The target is the beta-lactamase repressor from Staphylococcus.

Target sequence: MTEKAPDISNAEWEIINVLWTQSPLSANHIIEQVQQSKAWNEKTIRTLITRLYKKGLLSREKQDGVYQYTPTVEEDYMKYEKTKTLVNQLYGGDVKSLVLNFVEQKELNEQDLQELHDLLEDLDK

Starting nanobody, numbered sequentially along the chain: QVKLEESGGGLVQAGGSLRLSCAASGSISRLDDIGWFRQAPGKEREFVADILLSDGSTYYADSVKGRFTIYRDNYKNTVYLQMNSLKPEDTAVYYCNADDVGSDEEYWGQGTQVTVSS

The predicted pose of the binder on its target:
């Protein structure tokens, strides 16, 4: 009964992230949004939209003659699955090693550390 | 203004092979992909295979992976579906399909019957 999340390339993530932020969107609106941060031509973005749709990660409905695209999967679920895969591949499934690596690279400031301490205290209660 | 014409369907025994062809004509330069769907009697139309025209990447339904191959000829106007190791459950009308994402247009062929006997 468990469905496995389809693989999403890094380029495809850029597209579906736009839709998780704002959906539904037409293909032309997706192109406009992606082009604000990526130097990709229109045909490249259309290819990525098509891939996501054919993989079943987007649905579409025609409204006033224009297809409107919506993600079929939730952002939090897909982020969790991708993170879990990364932890398994790079850290042998040891989540604390991922966190410790960011600490060692000084990626967590004092506010970040305080927030983590607060969360851990809440779990002890 | 795109026409899709399928050919190559027919009757074949289980374990056999067929090759379907989809000839595209008209304003084909705007198409993003050409692919195949199928519909068995009493069932909904289902995705089979697709090829993206921009880079040639291919996608398959799980039910046909390893048995079916979609490819495009060197002259670009025809897409083929090579169907090997056919099973009775592959019996369906096969439809060629193409999208023009930029114009929100979708095109369908008339369909070609594939019948796989046991």

All structures and effects described here come from computation, not from experiment.

According to the structural model, Asp55Met/Asp99Asn increases binding to the target. In CDR2, Asp55 gives up a salt bridge with target Arg51, and the methionine lies against target Thr47. In CDR3, Asn99 replaces a salt bridge to target Arg60 with a hydrogen bond. The binder also gains a backbone hydrogen bond between Ser57 and target Arg51, and packing between Val101 and target Arg46. These additions may outweigh the lost ion pairs, and the variant becomes the incumbent.

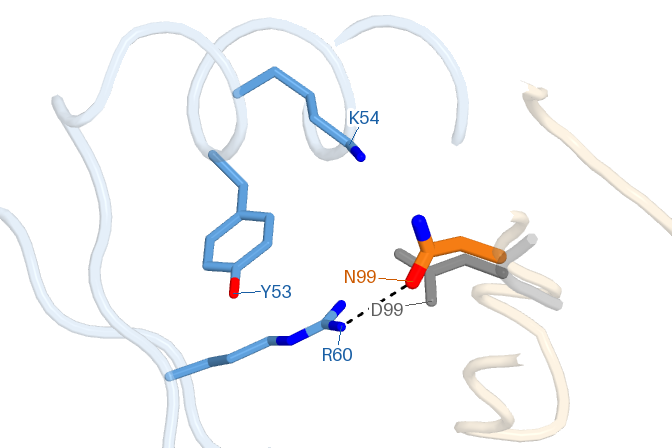
Asp99Asn beside target Tyr53, Lys54 and Arg60, with the old side chain gray, the new one orange and target residues blue. These views use one predicted model apiece and draw its polar contacts as dashes; the text counts only contacts that most of the models share.

When introduced into this binder, Tyr59Gln/Glu106Leu is predicted to impair binding severely. Tyr59 of CDR2 had rested on target Arg51 and Lys55, while Glu106 of CDR3 paired with target Arg60. The variant has no reliable docked structure, so losing the ring, the charge or both may be responsible.

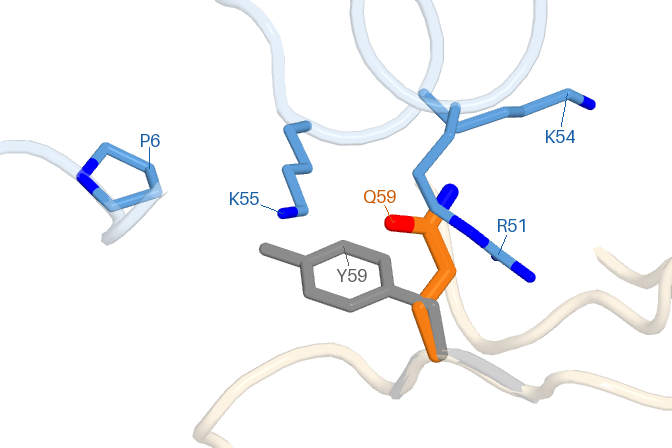
Tyr59Gln overlaid on the earlier pose, near target Arg51, Lys54 and Lys55.

Predicted binding with Ser57Leu/Asn99Lys worsens sharply, and again no dependable complex emerges. Leucine lacks the hydroxyl with which Ser57 can hydrogen-bond to target Arg51. Lysine puts a positive charge where Asn99 met target Arg60, making repulsion a plausible contributor.

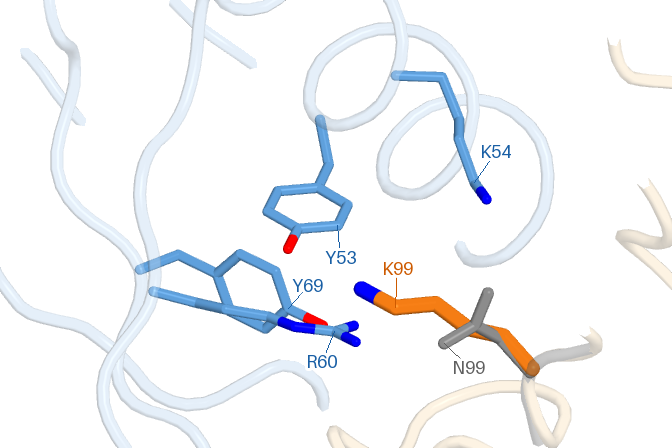
Asn99Lys overlaid on the earlier pose, near target Tyr53, Lys54, Arg60 and Tyr69.

With Leu31Ile/Asn99Asp, the modelled hold on the target is neither tighter nor looser. Position 31 of CDR1 goes from grazing target Lys43 to forming a backbone hydrogen bond with it, and Asp99 restores the salt bridge to target Arg60. Binder Leu52, however, loses its packing on target Thr50. Position 99 appears to accept either acid or amide, and the incumbent keeps the asparagine.

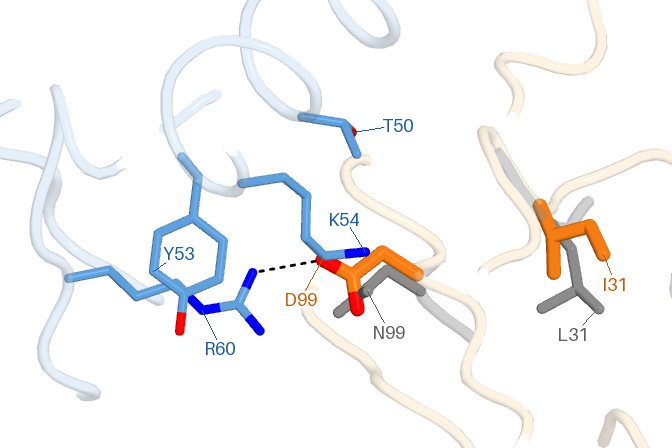
Leu31Ile/Asn99Asp, with target Thr50, Tyr53, Lys54 and Arg60.

If Asp32Asn/Tyr59Glu is made, the incumbent is expected to be roughly matched as a binder. The pose shifts, and position 32 of CDR1 trades its packing and salt bridge with target Arg46 for a hydrogen bond to target Thr47. Glu59 still lies along target Arg51 and pairs with Lys55, but approaches the like charge of target Glu12. Binder Val101 gains packing on target Thr50, while Asp33, Leu52 and Met55 lose theirs on the target's threonines. Gains and losses seem to cancel, and neither change is kept.

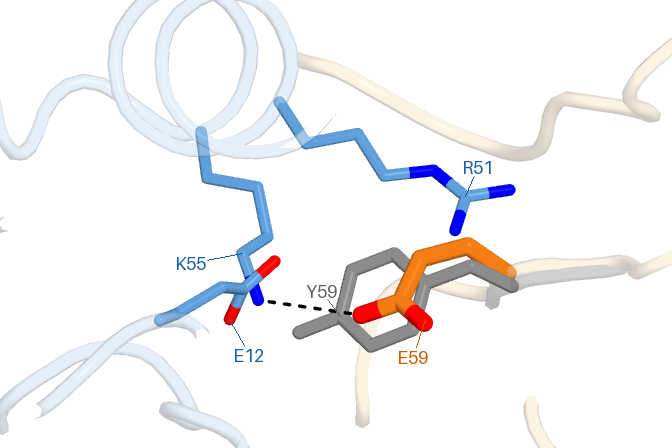
Tyr59Glu near target Glu12, Arg51 and Lys55, with the old binder overlaid on the new pose.

Once Ile28Val/Ser103Arg is introduced, the nanobody becomes a tighter binder in the model. Neither position 28 in CDR1 nor 103 in CDR3 touches the target consistently, before or after, and binder Met55 loses its packing on target Thr47. The contacts do not explain the gain. Both changes are carried forward.

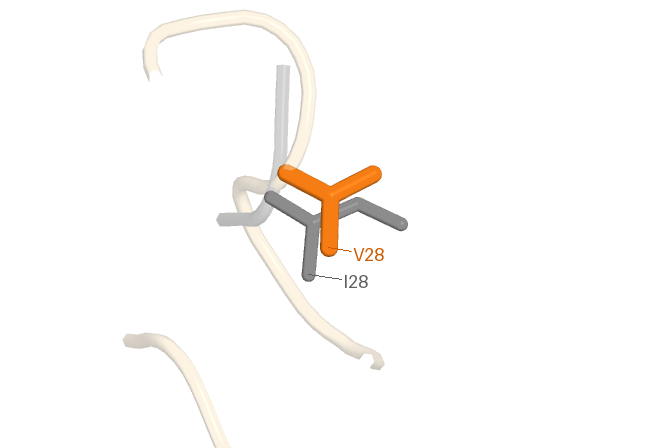
Ile28Val, with no target residue near enough to be drawn.

According to the model, Asp50Trp/Asp104Val greatly decreases binding, leaving no credible pose. Asp50 of CDR2 had packed against target Lys54 and formed a salt bridge with it. Asp104 of CDR3 had lain against target Val66 and Tyr67, hydrogen-bonding to the Tyr67 backbone and making a backbone hydrogen bond with Lys62. Hydrophobic replacements probably suit these polar sites poorly, though their effects cannot be separated.

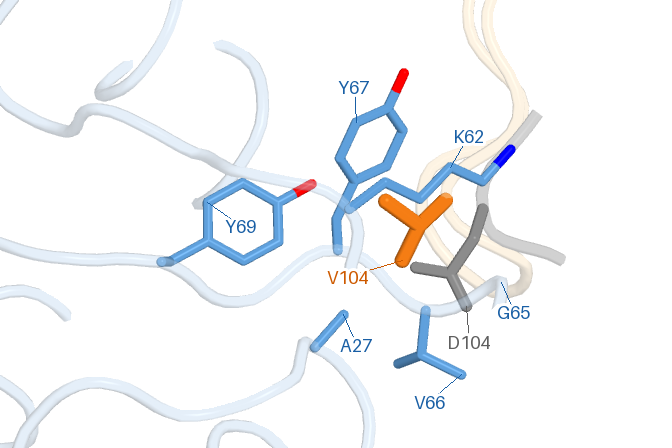
Asp104Val overlaid on the earlier pose, near target Lys62, Gly65, Val66 and Tyr67.

In this binder, Ser57Lys/Tyr59Ser is computed to impair binding markedly. Lys57 keeps the backbone hydrogen bond to target Arg51 but loses the side-chain one, and brings a like charge. The small Ser59 touches Arg51 but no longer reaches target Lys55. The disturbance spreads: binder Asp50 stops packing on target Lys54, Asn97 loses its hydrogen bond to that lysine, and Asp33 leaves target Thr50.

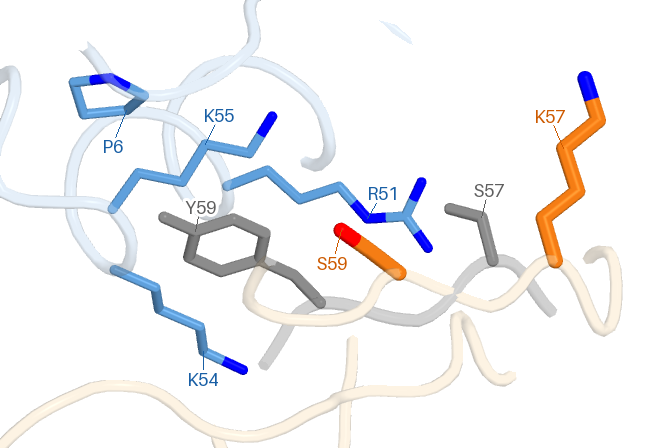
Ser57Lys/Tyr59Ser, with target Arg51, Lys54 and Lys55.

Modelled binding with Gly102Lys/Glu105Pro worsens greatly, and the complex cannot be placed with confidence. Gly102 only brushed target Asn28 and Arg46, and Glu105 had no persistent partner. A lysine near Arg46 could be repelled, or proline could distort CDR3 next to Asp104, but lost contacts alone offer little explanation.

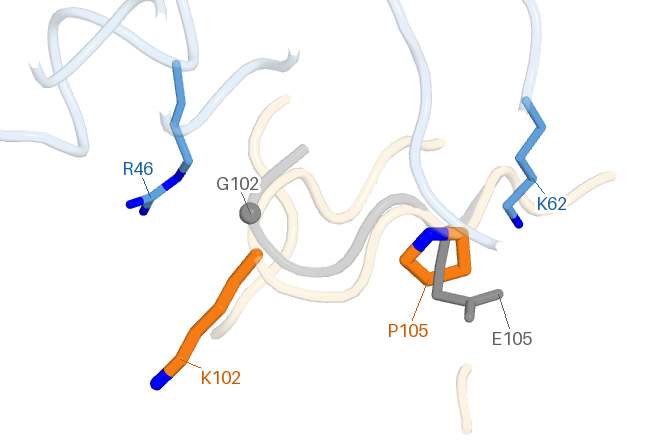
Gly102Lys/Glu105Pro overlaid on the earlier pose, near target Arg46 and Lys62.

With Leu52Phe/Tyr59Leu, the predicted hold on the target is tighter. Leu52 of CDR2 covered target Thr47 and Arg51, and the broader phenyl ring also reaches Thr50 on the same helix. Leu59 preserves the tyrosine's packing on target Arg51 and Lys55, whose long aliphatic stems can partner a hydrocarbon side chain. Binder Thr58 gains a backbone hydrogen bond to Arg51. Although CDR1 loses polar contacts with target Lys43 and packing on Thr50, this variant takes over as incumbent.

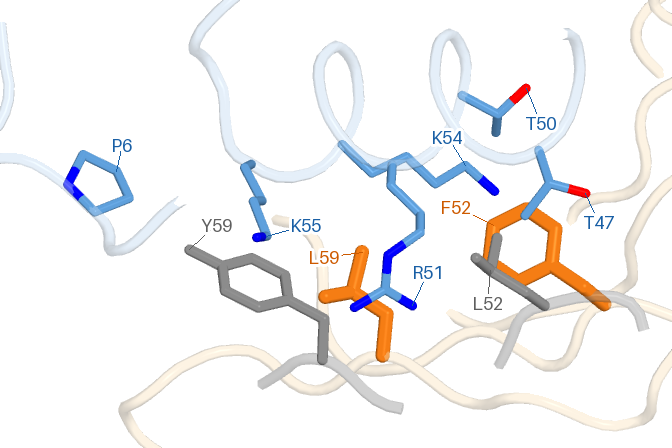
Leu52Phe/Tyr59Leu, with target Thr47, Thr50, Arg51 and Lys55.

If Val101Tyr/Gly102Asn goes ahead, the incumbent is predicted to remain much the better binder. Val101 had packed on target Arg46, whereas the tyrosine packs on and hydrogen-bonds to target Thr50. Asn102 makes no lasting contact, and binder Asp32 loses both its packing and its salt bridge with Arg46. The new contacts seem poor compensation for abandoning that arginine in this pose.

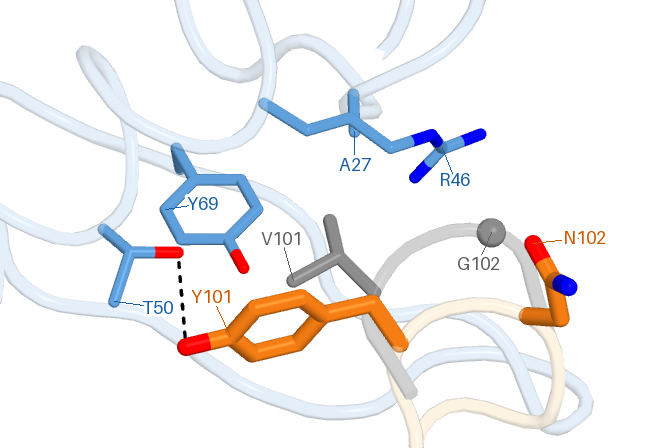
Val101Tyr/Gly102Asn, with target Ala27, Arg46, Thr50 and Tyr69.

Once Asp32Met/Asp104Trp is introduced, the nanobody is expected to bind far more weakly, and no trustworthy pose is found. Methionine cannot form Asp32's salt bridge to target Arg46. Tryptophan replaces a small hydrogen-bond acceptor with a bulky ring, which probably fits badly against the target strand at Val66 and Tyr67.

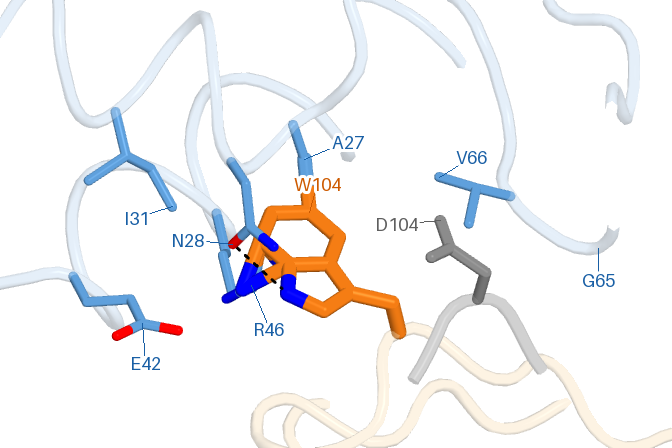
Asp104Trp, with target residues including Asn28, Arg46, Gly65 and Val66.

According to the model, Ser57Asp/Thr58Ile leaves binding essentially unaffected. In the present incumbent, position 57 only skims target Thr47 and Arg51, and aspartate does the same. Position 58 bonds to Arg51 through its backbone, which isoleucine retains. This probably explains the tolerance, and the incumbent stands.

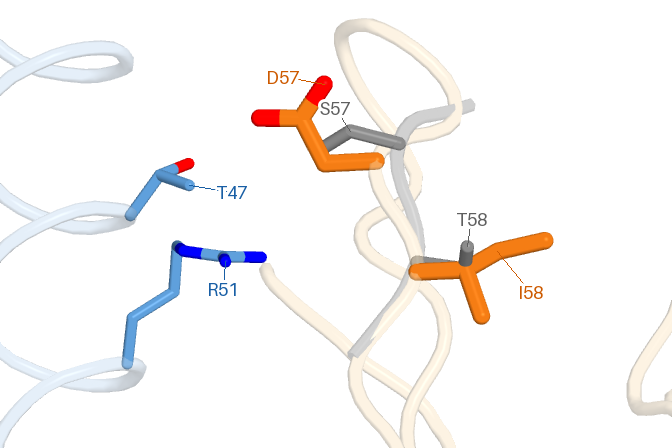
Ser57Asp/Thr58Ile beside target Thr47 and Arg51.

When introduced into this binder, Asp50Leu/Ser54Gly impairs predicted binding. Leu50 still packs on target Lys54 but cannot pair with its charge, and Gly54 gives up a marginal contact with target Lys43. Lys54 also loses its salt bridge with binder Asp33 and its packing with framework Phe37. Binder Leu59 moves from target Lys55 to Lys54, and Gly102 gains a backbone hydrogen bond to target Asn28. Leaving Lys54 without its acidic partners is the likeliest cost.

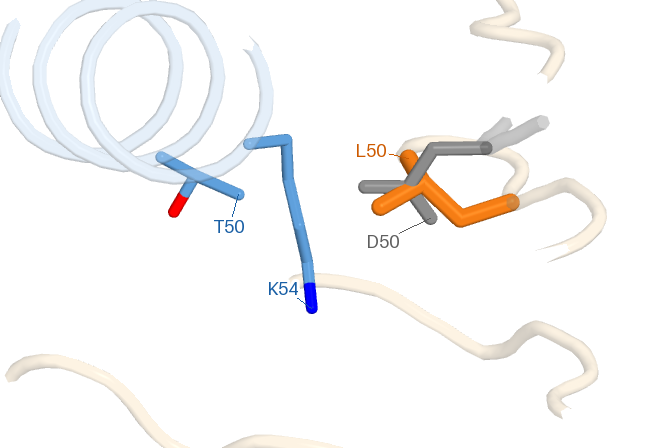
Asp50Leu beside target Thr50 and Lys54.

Computed binding with Leu59Asn/Gly102Met worsens substantially. The short, polar Asn59 lets go of target Arg51 and Lys55, while Met102 reaches target Glu42 and Lys43. Binder Asp32 and Asp50 lose packing on target Arg46 and Lys54 respectively, and Thr58 loses its bond to Arg51. Like the serine variant, this suggests that position 59 needs enough carbon to span the basic side chains, although Met102 may share the blame.

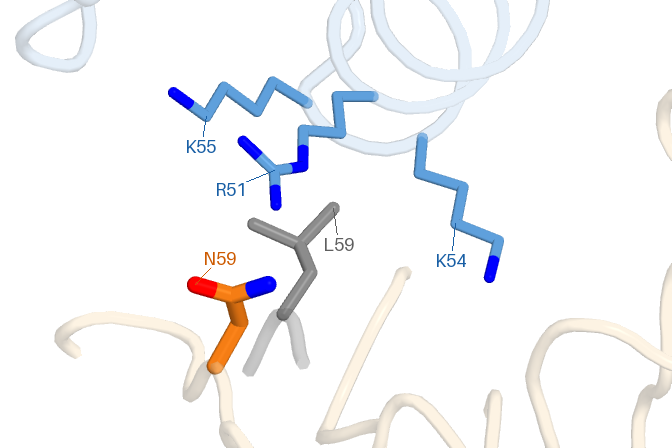
Leu59Asn beside target Arg51, Lys54 and Lys55.

With Gly102Ser/Asp104Asn, the predicted hold is about the same. Ser102 packs on target Arg46, which glycine hardly reached, while binder Asp50 loses packing on target Lys54. Asn104 reproduces the aspartate's contacts with target Lys62, Val66 and Tyr67, suggesting that shape and hydrogen bonding matter more here than charge. Neither change is adopted.

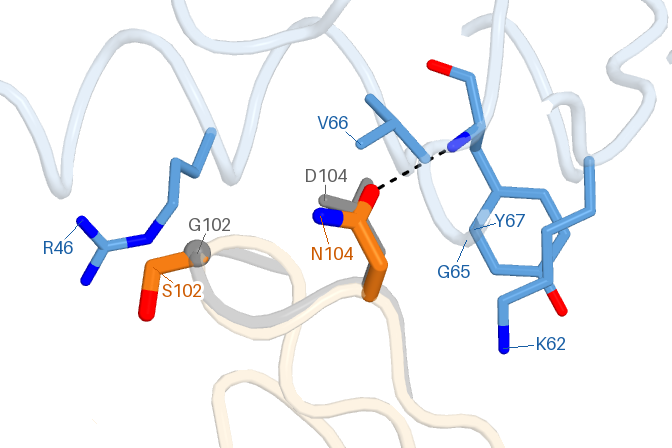
Gly102Ser/Asp104Asn, with target Arg46, Lys62, Val66 and Tyr67.

If Phe52Leu/Gly102Ser is made, the incumbent is expected to stay the better binder by a wide margin. Ser102 again packs on target Arg46, and binder Ser57 gains a hydrogen bond to target Arg51. Leu52 touches the same target Thr47, Thr50 and Arg51 as the phenylalanine, so the contacts do not account for the loss. Since Ser102 was tolerated in the preceding variant, the likely cause is removal of the ring, which may cover this surface more fully.

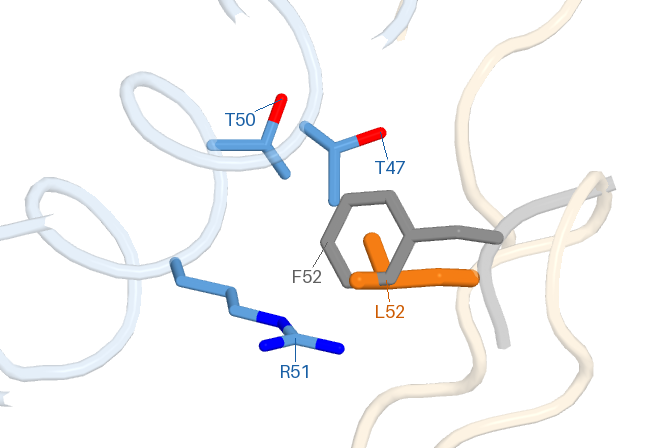
Phe52Leu beside target Thr47, Thr50 and Arg51.

Once Asp50Glu/Asp104Asn is introduced, the modelled nanobody becomes a much weaker binder. Asn104 again keeps its contacts, and binder Ser54 gains packing on target Lys43. Glu50 retains the salt bridge to target Lys54 but no longer packs against it. Because Asn104 was tolerated earlier, suspicion falls on the glutamate, whose extra methylene may be too much for this site.

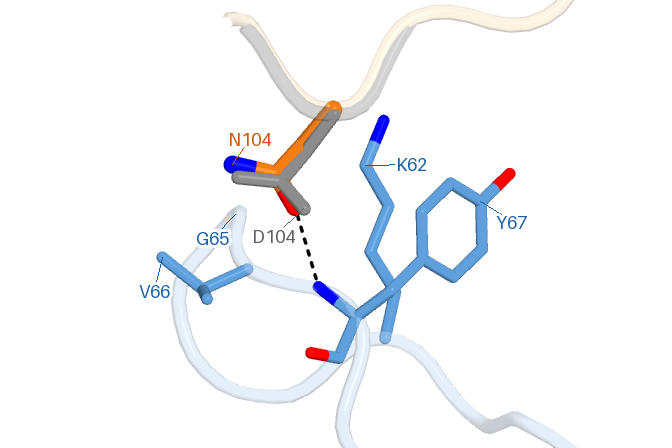
Asp104Asn beside target Lys62, Gly65, Val66 and Tyr67.

The best design overall carries Ile28Val/Leu52Phe/Asp55Met/Tyr59Leu/Asp99Asn/Ser103Arg. It is predicted to bind far better than the starting nanobody, with a confidently modelled interface.

Final sequence: QVKLEESGGGLVQAGGSLRLSCAASGSVSRLDDIGWFRQAPGKEREFVADIFLSMGSTLYADSVKGRFTIYRDNYKNTVYLQMNSLKPEDTAVYYCNANDVGRDEEYWGQGTQVTVSS

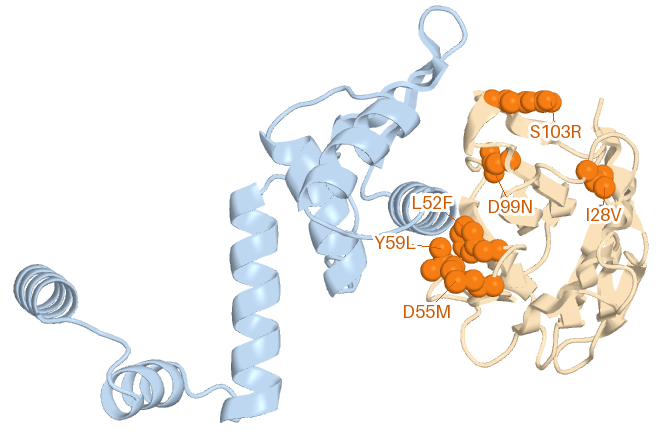
The final complex, with the target pale blue, the binder pale orange and the side chains that differ from the start as orange spheres.

Against this basic surface, the predictions favor well-placed acids combined with hydrophobic packing. Target Lys54 is best met by the short Asp50, supported by binder Asp33, Asn97 and framework Phe37 and Phe47. Target Arg46 is held by Asp32 and Val101, and target Arg60 by Glu106 with an asparagine or aspartate at 99. Along the helix, the preference is for a phenyl ring at binder position 52 over target Thr47, Thr50 and Arg51, and for a side chain such as leucine at 59 across Arg51 and Lys55. Binder position 104 suits aspartate or asparagine against the backbone of target Tyr67.

Since the changes came in pairs, individual penalties remain inferences. The predictions argue against lysine at binder positions 57, 99 or 102, short polar residues at 59, hydrophobic residues at 104, and larger side chains at 50, even one that keeps the charge.